The target is a 4'-phosphopantetheinyl transferase domain-containing protein from Streptomyces.

Target sequence: MTPTGDLTSPFSVPEDLSSAPAVRRPAAGRPVVRLIDADESSRAAARHAPRLLGPEEWTRAVALRRGPDREVYVTAHVALRILLGPLLKRHPGDLPMGREACHGCGAPHGRPVVRGSRLHFSLSHSGRLILVAFAAEPVGVDIEQIASSQAVEQARDALHPAERQELDTLPEARRPRVFTDIWTRKEAYLKMLGSGLLRDTRLDRVGTGRPGSTGVTGAELTSVPVPSGYAAALCVAVPV

Starting minibinder sequence: MTDEEKRRILILFNNNADEGFREALNLYPIDEDIDSITDDEFEEFYDVVREILGDSAADFLRGDYY

Backbone model:
């Protein structure tokens, strides 16, 4: 069995699309995760963006008022398309992207999907870092900077009651890291479900990843290795 | 601010009805009239959500939740 330590590898947006590195195709139970640093890739991404990004992506990019936020968004979506292209055997600028029906209202602004393909993907960013996951099953990925102590206190009631109790037993110095571990696992799980935050975050116990800390089924949650100052998690659907 | 953005603010508000999250919302008077919120006030709310709930939650407000 291949160790899970090679689930995540770095990816840099190439200056020339013809030199893009190969992407391992995901197989059942074997997702692919790529870590992108916007500081390394934003210049190349900006150069590719006019030919690759679609109208929806442009609309969202221009709505971001701060330049650094826009740079991360553009980098993430250019990288996503460059990685998806070979997996779909399509030009990155001509991908059959779409949206699922929204779990709340039914309109087509739910989870992003590739139409006509069984390939699943998930995208997340925090600070200057971006994660992209690909899987043969529904998948969610989430990366976040470690929460401040104040943010933890303000957000703790968004956790499942058992998760709040577990957090409250910790020394205060440990709570930001542990909260962020739980939160990234919860976000990844909700993304894998397709509901995102439309689903009440208090309903599902995703826990810390310690034995006995998780109350959800049909999902495999794993920690994603990321630089210090961040936490990240991956969730892949498991056949019941 | 679009109708979908308004709806997503209300969802996050309803899912985070504890005192700590409501205190953060007092810096942004969302509970008085959602239809009166300006684009500048939405941006302040977006920044508060990002600080408290992280980048993915803030992206949820803009419909970018992947």
């Amino acid at each position: 069995m291949t160790p899970t330590g090679d689930l995540t590898s770095p990816f840099s947006v190439p200056e020339d699309l013809s030199s893009a590195p190969a992407v391992r195709r995901p197989a059942a139970g074997r997702p692919v995760v790529r870590l992108i640093d916007a500081d390394e890739s934003s210049r190349a991404a900006a150069r590719h963006a006019p030919r690759l990004l679609g109208p929806e992506e442009w609309t969202r990019a221009v709505a971001l008022r701060r330049g650094p936020d826009r740079e991360v968004y553009v980098t993430a979506h250019v990288a996503l398309r460059i990685l998806l292209g070979p997996l779909l055997k399509r030009h990155p600028g001509d991908l059959p992207m779409g949206r699922e029906a929204c779990h709340g209202c039914g309109a087509p602004h739910g989870r992003p999907v590739v139409r006509g393909s069984r390939l699943h993907f998930s995208l997340s960013h925090s600070g200057r870092l971006i994660l992209v996951a690909f899987a043969a099953e529904p998948v969610g990925v989430d990366i976040e900077q470690i929460a401040s102590s104040q943010a933890v206190e303000q957000a703790r009631d968004a956790l499942h009651p058992a998760e709040r109790q577990e957090l409250d037993t910790l020394p205060e110095a440990r709570r930001p890291r542990v909260f962020t571990d739980i939160w990234t696992r919860k976000e990844a799980y909700l993304k894998m479900l397709g509901s995102g935050l439309l689903r009440d975050t208090r309903l599902d116990r995703v826990g810390t990843g310690r034995p006995g800390s998780t109350g959800v089924t049909g999902a495999e949650l794993t920690s994603v290795p990321v630089p210090s100052g961040y936490a990240a998690a991956l969730c892949v659907a498991v056949p019941v | 601010m679009t109708d979908e953005e308004k709806r997503r603010i209300l969802i996050l508000f309803n899912n985070n009805a504890d005192e700590g999250f409501r205190e953060a919302l007092n810096l942004y008077p969302i509970d008085e009239d959602i239809d009166s919120i300006t684009d500048d006030e939405f941006e302040e709310f977006y920044d508060v959500v990002r600080e408290i709930l992280g980048d993915s939650a803030a992206d949820f407000l803009r419909g970018d939740y992947y």

All structures and outcomes here are computed predictions, not measurements.

What happens when the binder takes N to F at position 16 and F to W at position 60? N16 grazes the target's A158, while F60 rests against target L197 and L198. The pair comes out ahead in the prediction and becomes the parent sequence. F16 settles onto A158 and W60 keeps both leucines, so either larger ring may bury more hydrophobic surface.

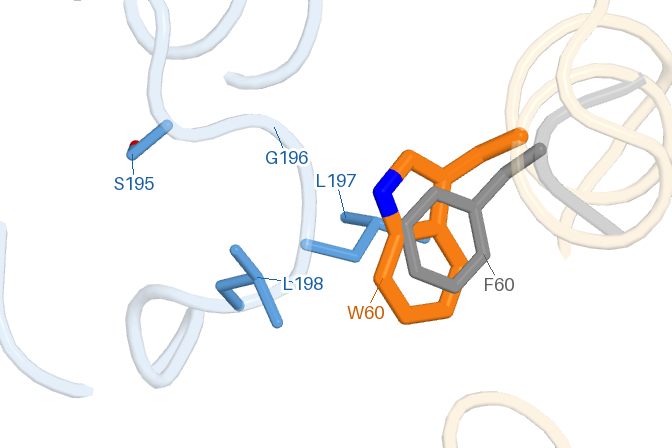
F to W at position 60 beside target L197 and L198, with the old side chain gray, the new orange and the target blue. Dashes in these pictures mark polar contacts in a single prediction; the text counts only contacts that most of the models share.

How does D to N at position 18 fare alongside D to L at position 55? The binder's D18 lies against the target's like-charged D157, and its D55 hydrogen-bonds to target S126. The design scores far below the parent sequence. It has no reliable placement, so contacts cannot explain why, though leucine may suit the polar surroundings poorly.

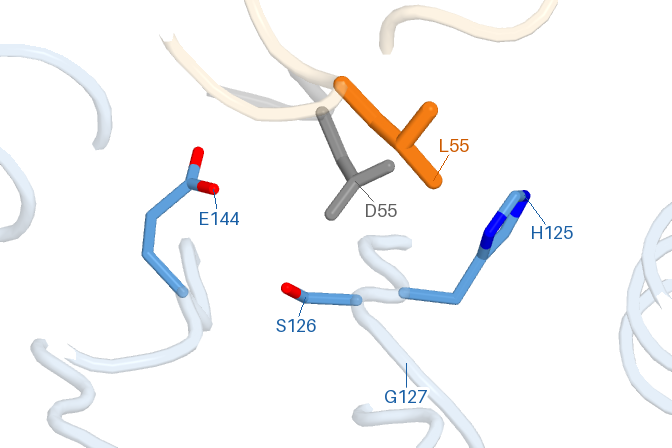
D to L at position 55, near target S126 and E144.

What about E to K at position 4, S to V at position 56 and Y to F at position 66? E4 hydrogen-bonds to target H109, and S56 to target S124, D142 and K191. The binder's Y66 nestles among target H77, L80, P112, F121 and L123. The modelled interaction gets much weaker, with no dependable pose. Losing the serine's hydrogen bonds is one possible cause.

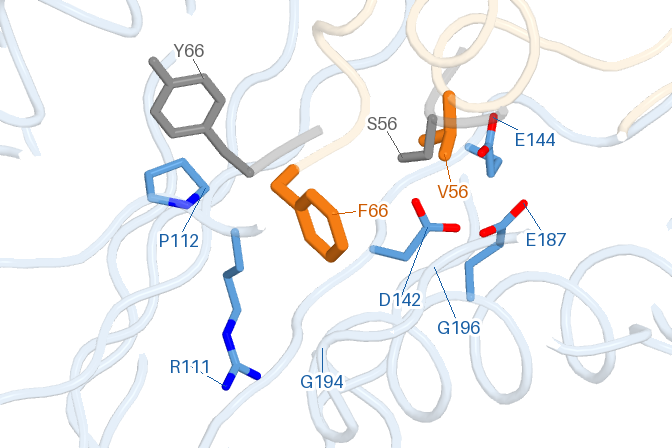
Y to F at position 66 and S to V at position 56, with target P112, D142 and E187.

What if Y to F at position 66 comes instead with N to L at position 15? Y66 fills the pocket just described, while N15 only brushes target L197 and R202. The prediction is about level, and the parent sequence stays. L15 meets R202, and F66 shifts toward target V72, Y73 and A76. Phenylalanine seems tolerable, pointing to position 4 or 56 in the previous step.

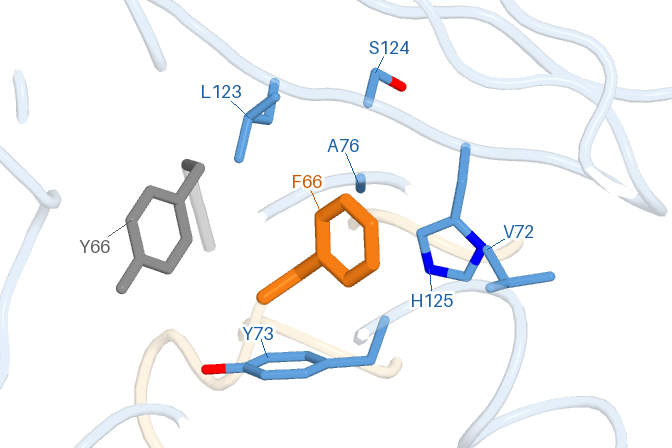
Y to F at position 66 near target V72, Y73 and A76, with the old binder overlaid on the new pose.

How do L to W at position 53 and Y to L at position 66 compare with the parent sequence? L53 leans on target W183, and Y66 lines its pocket. The pair comes out behind in the prediction. W53 keeps the W183 contacts, but L66 no longer reaches target H77, L80 or F121, suggesting that the pocket prefers a ring.

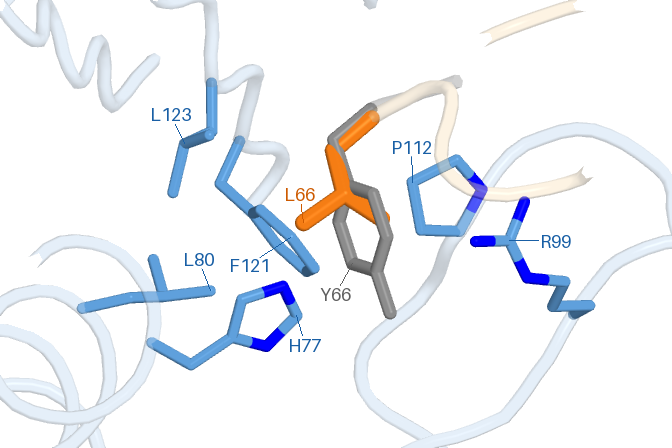
Y to L at position 66, among target H77, P112, F121 and L123.

What follows from E to Q at position 43 and R to P at position 50? E43 touches target R65, and R50 forms a salt bridge with target D69. The modelled interaction gets weaker. Q43 still touches R65, but salt bridges to target D69, R65 and R66 disappear. Proline probably disturbs the binder helix carrying all three.

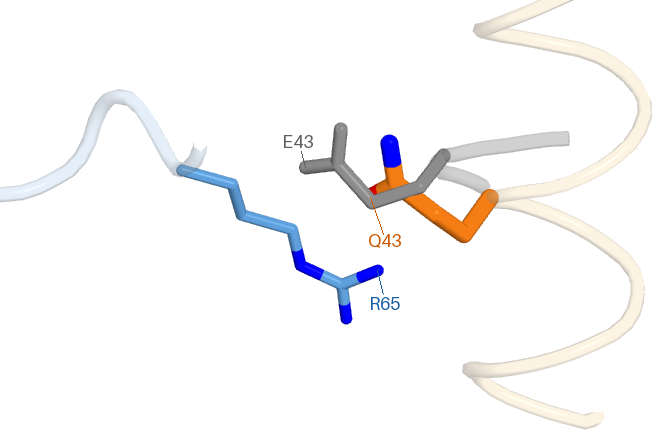
E to Q at position 43, beside target R65.

Where do I to W at position 11, N to E at position 15 and R to W at position 62 lead? I11 and N15 skim target L197, while the backbone of binder R62 hydrogen-bonds to target R60. This step scores below the parent sequence. W11 reaches target L198, and W62 covers target R60, A63 and L64. However, E15 sits near target D200, and repulsion may outweigh the added packing.

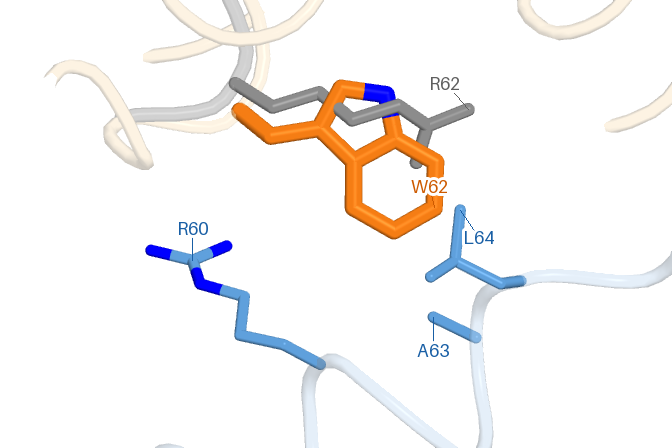
R to W at position 62, with target R60, A63 and L64.

What do G to D at position 63 and Y to L at position 65 do? The G63 backbone hydrogen-bonds to target R99, while Y65 bonds to target E187 and lies against K191 and G196. The design falls far behind in the prediction. D63 gains salt bridges with target R60 and R99, but L65 moves to other partners and binder Y66 loses target H77 and F121. Either substitution may unsettle the binder's tail.

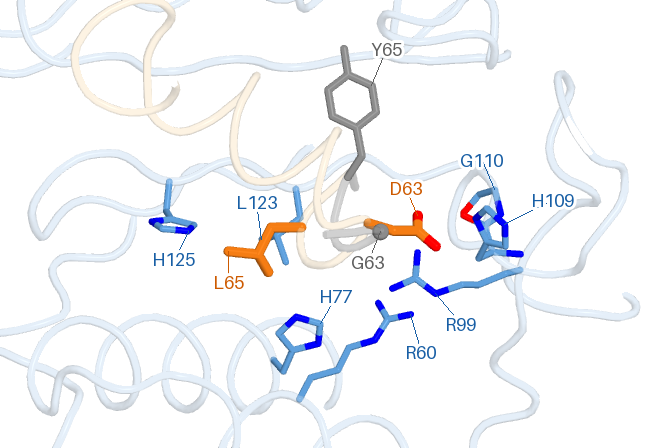
Y to L at position 65 and G to D at position 63, with target R60, H77 and R99.

What comes of F to Y at position 13, D to F at position 18 and D to S at position 55? F13 has no lasting contact, while D18 and D55 sit near the target's acidic D157 and E144, respectively. The modelled interaction gets stronger, and all three substitutions enter the parent sequence. Y13 remains uninvolved, F18 lies on target Q154 and A155, and S55 keeps the backbone bond to E144. The backbones of binder E19 and G20 also bond to Q154. Reduced repulsion and new packing plausibly both contribute.

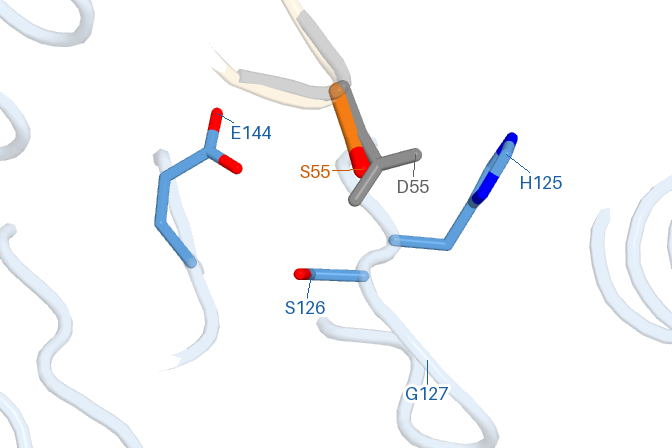
D to S at position 55, near target S126 and E144.

What is the effect of L to K at position 27, F to L at position 45 and Y to R at position 46? None of the old residues consistently meets the target. The design scores about the same and is not kept. R46 merely grazes target L64, so these positions appear peripheral.

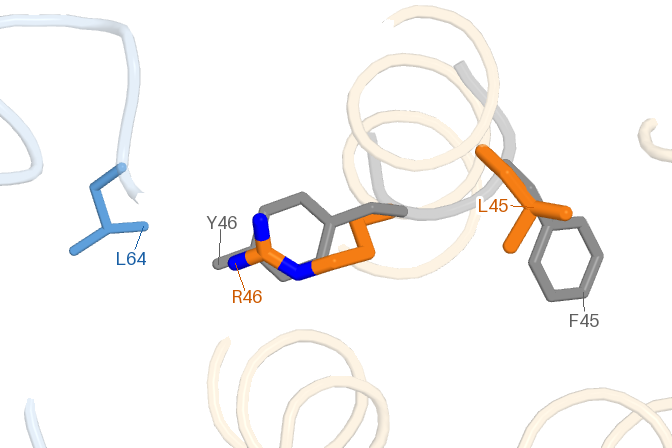
Y to R at position 46 and F to L at position 45, with target L64.

How does the binder respond to L to A at position 12 and G to K at position 20? L12 lightly touches target L197, and the G20 backbone bonds to target Q154. The pair scores below the parent sequence. A12 loses contact, and K20 trades the hydrogen bond for packing on Q154. Either loss might matter.

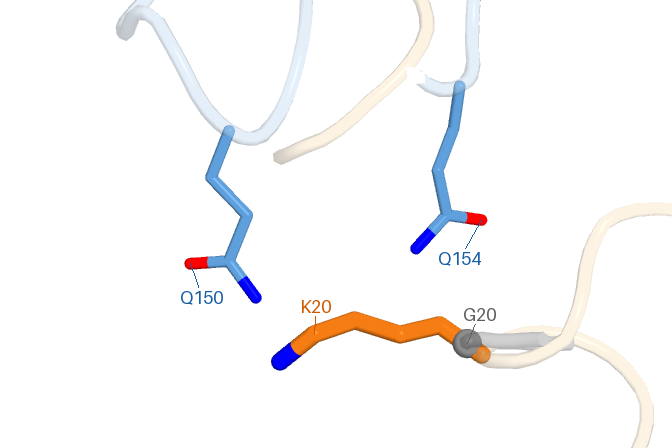
G to K at position 20, near target Q150 and Q154.

And F to D at position 16, G to F at position 20 and D to N at position 33? F16 covers target A158, G20 bonds to target Q154, and D33 has no steady partner. The prediction hardly moves, leaving the parent sequence in place. F20 rests on Q154 without the hydrogen bond, a loss perhaps offset by a salt bridge from D16 to target R202.

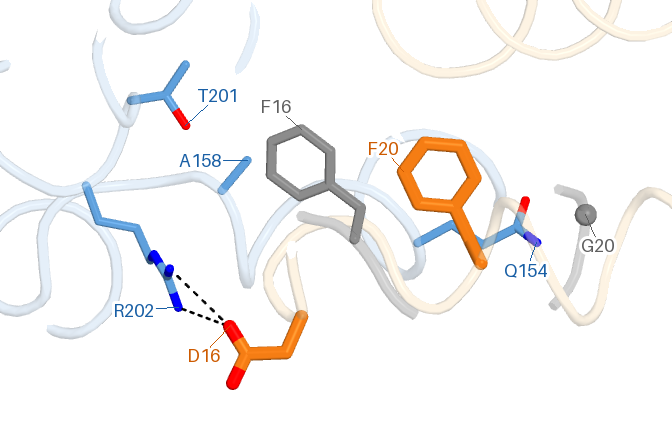
F to D at position 16 and G to F at position 20, with target Q154, A158 and R202.

What changes with F to Y at position 18, E to F at position 19 and R to L at position 62? F18 and E19 both engage target Q154, and R62 meets target R60 and L64. The modelled interaction becomes far weaker. L62 preserves its contacts, but the binder shifts and Y18 and F19 lose theirs, making those two the likelier causes.

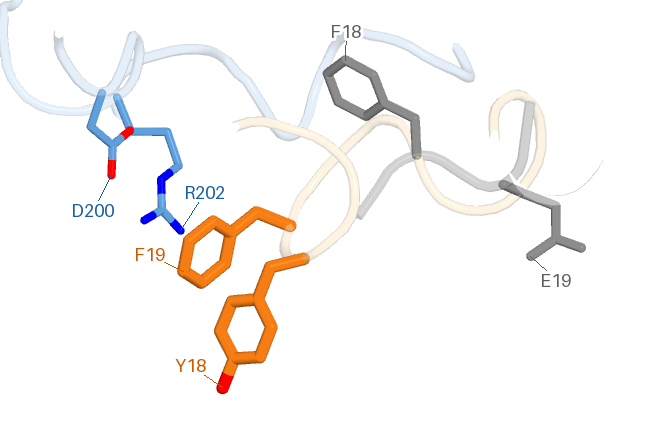
F to Y at position 18 and E to F at position 19, with target D200 and R202 and the old binder overlaid on the new pose.

How about D to T at position 39, D to N at position 40 and L to I at position 53? D39 brushes target R65, D40 forms a salt bridge with it, and L53 contacts target W183. This step comes out behind in the prediction. T39 and I53 keep their contacts, while N40 offers R65 only a hydrogen bond. The missing charge may be responsible, as may isoleucine's branching within a helix.

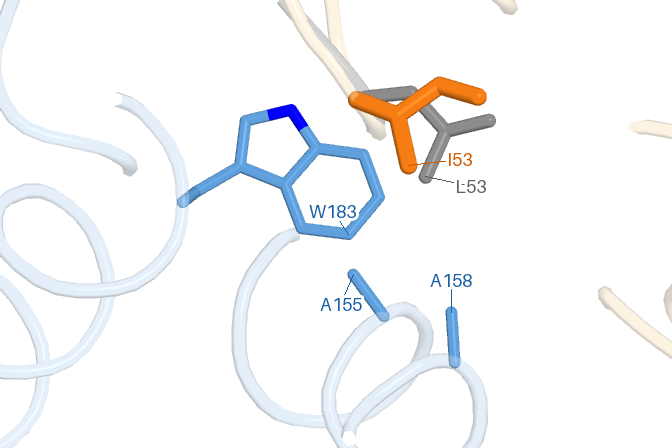
L to I at position 53, with target A155, A158 and W183.

What results from E to T at position 4, E to D at position 51 and S to A at position 56? E4 bonds to target H109, E51 skims target A151, and the S56 hydroxyl bonds to target S124, D142 and K191. The design scores below the parent sequence. T4 and D51 retain their partners, but A56 cannot make the hydroxyl's bonds. This likely explains the drop and agrees with the earlier valine result.

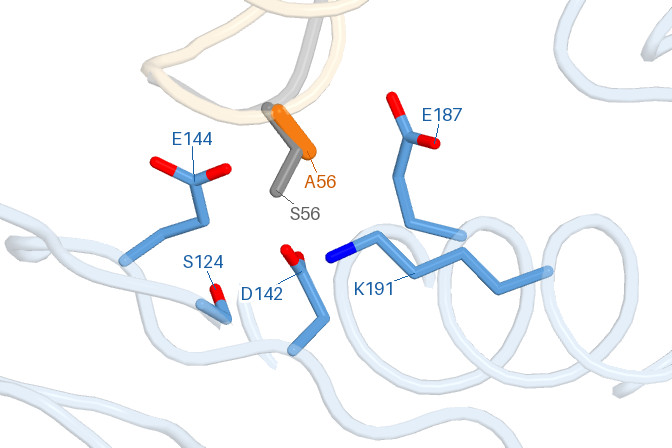
S to A at position 56, among target S124, D142 and K191.

The best design overall carries Y13, F16, F18, S55 and W60, and scores above the starting binder with a confidently predicted interface.

Final sequence: MTDEEKRRILILYNNFAFEGFREALNLYPIDEDIDSITDDEFEEFYDVVREILGSSAADWLRGDYY

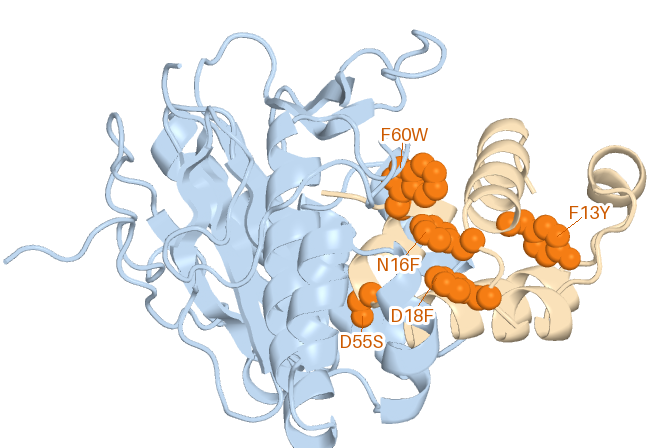
The final complex, with the target pale blue, the binder pale orange and substituted side chains as orange spheres.

Since substitutions came in groups, individual preferences remain inferences. The predictions favor a binder with serine at position 56 for the target's S124, D142 and K191, tyrosine at 65 for target E187, and an aromatic ring at 66 near target L123. They also favor aromatic residues at 16 and 18 against the target helix bearing Q154 and A158, tryptophan at 60 against target L197 and L198, and a small, neutral side chain at 55. The binder's D40, D47 and R50 supply opposite charges for the target's R65, R66 and D69. The predictions argue against acids beside target acids, proline at 50, removing the hydroxyl at 56, and replacing either tail ring with leucine.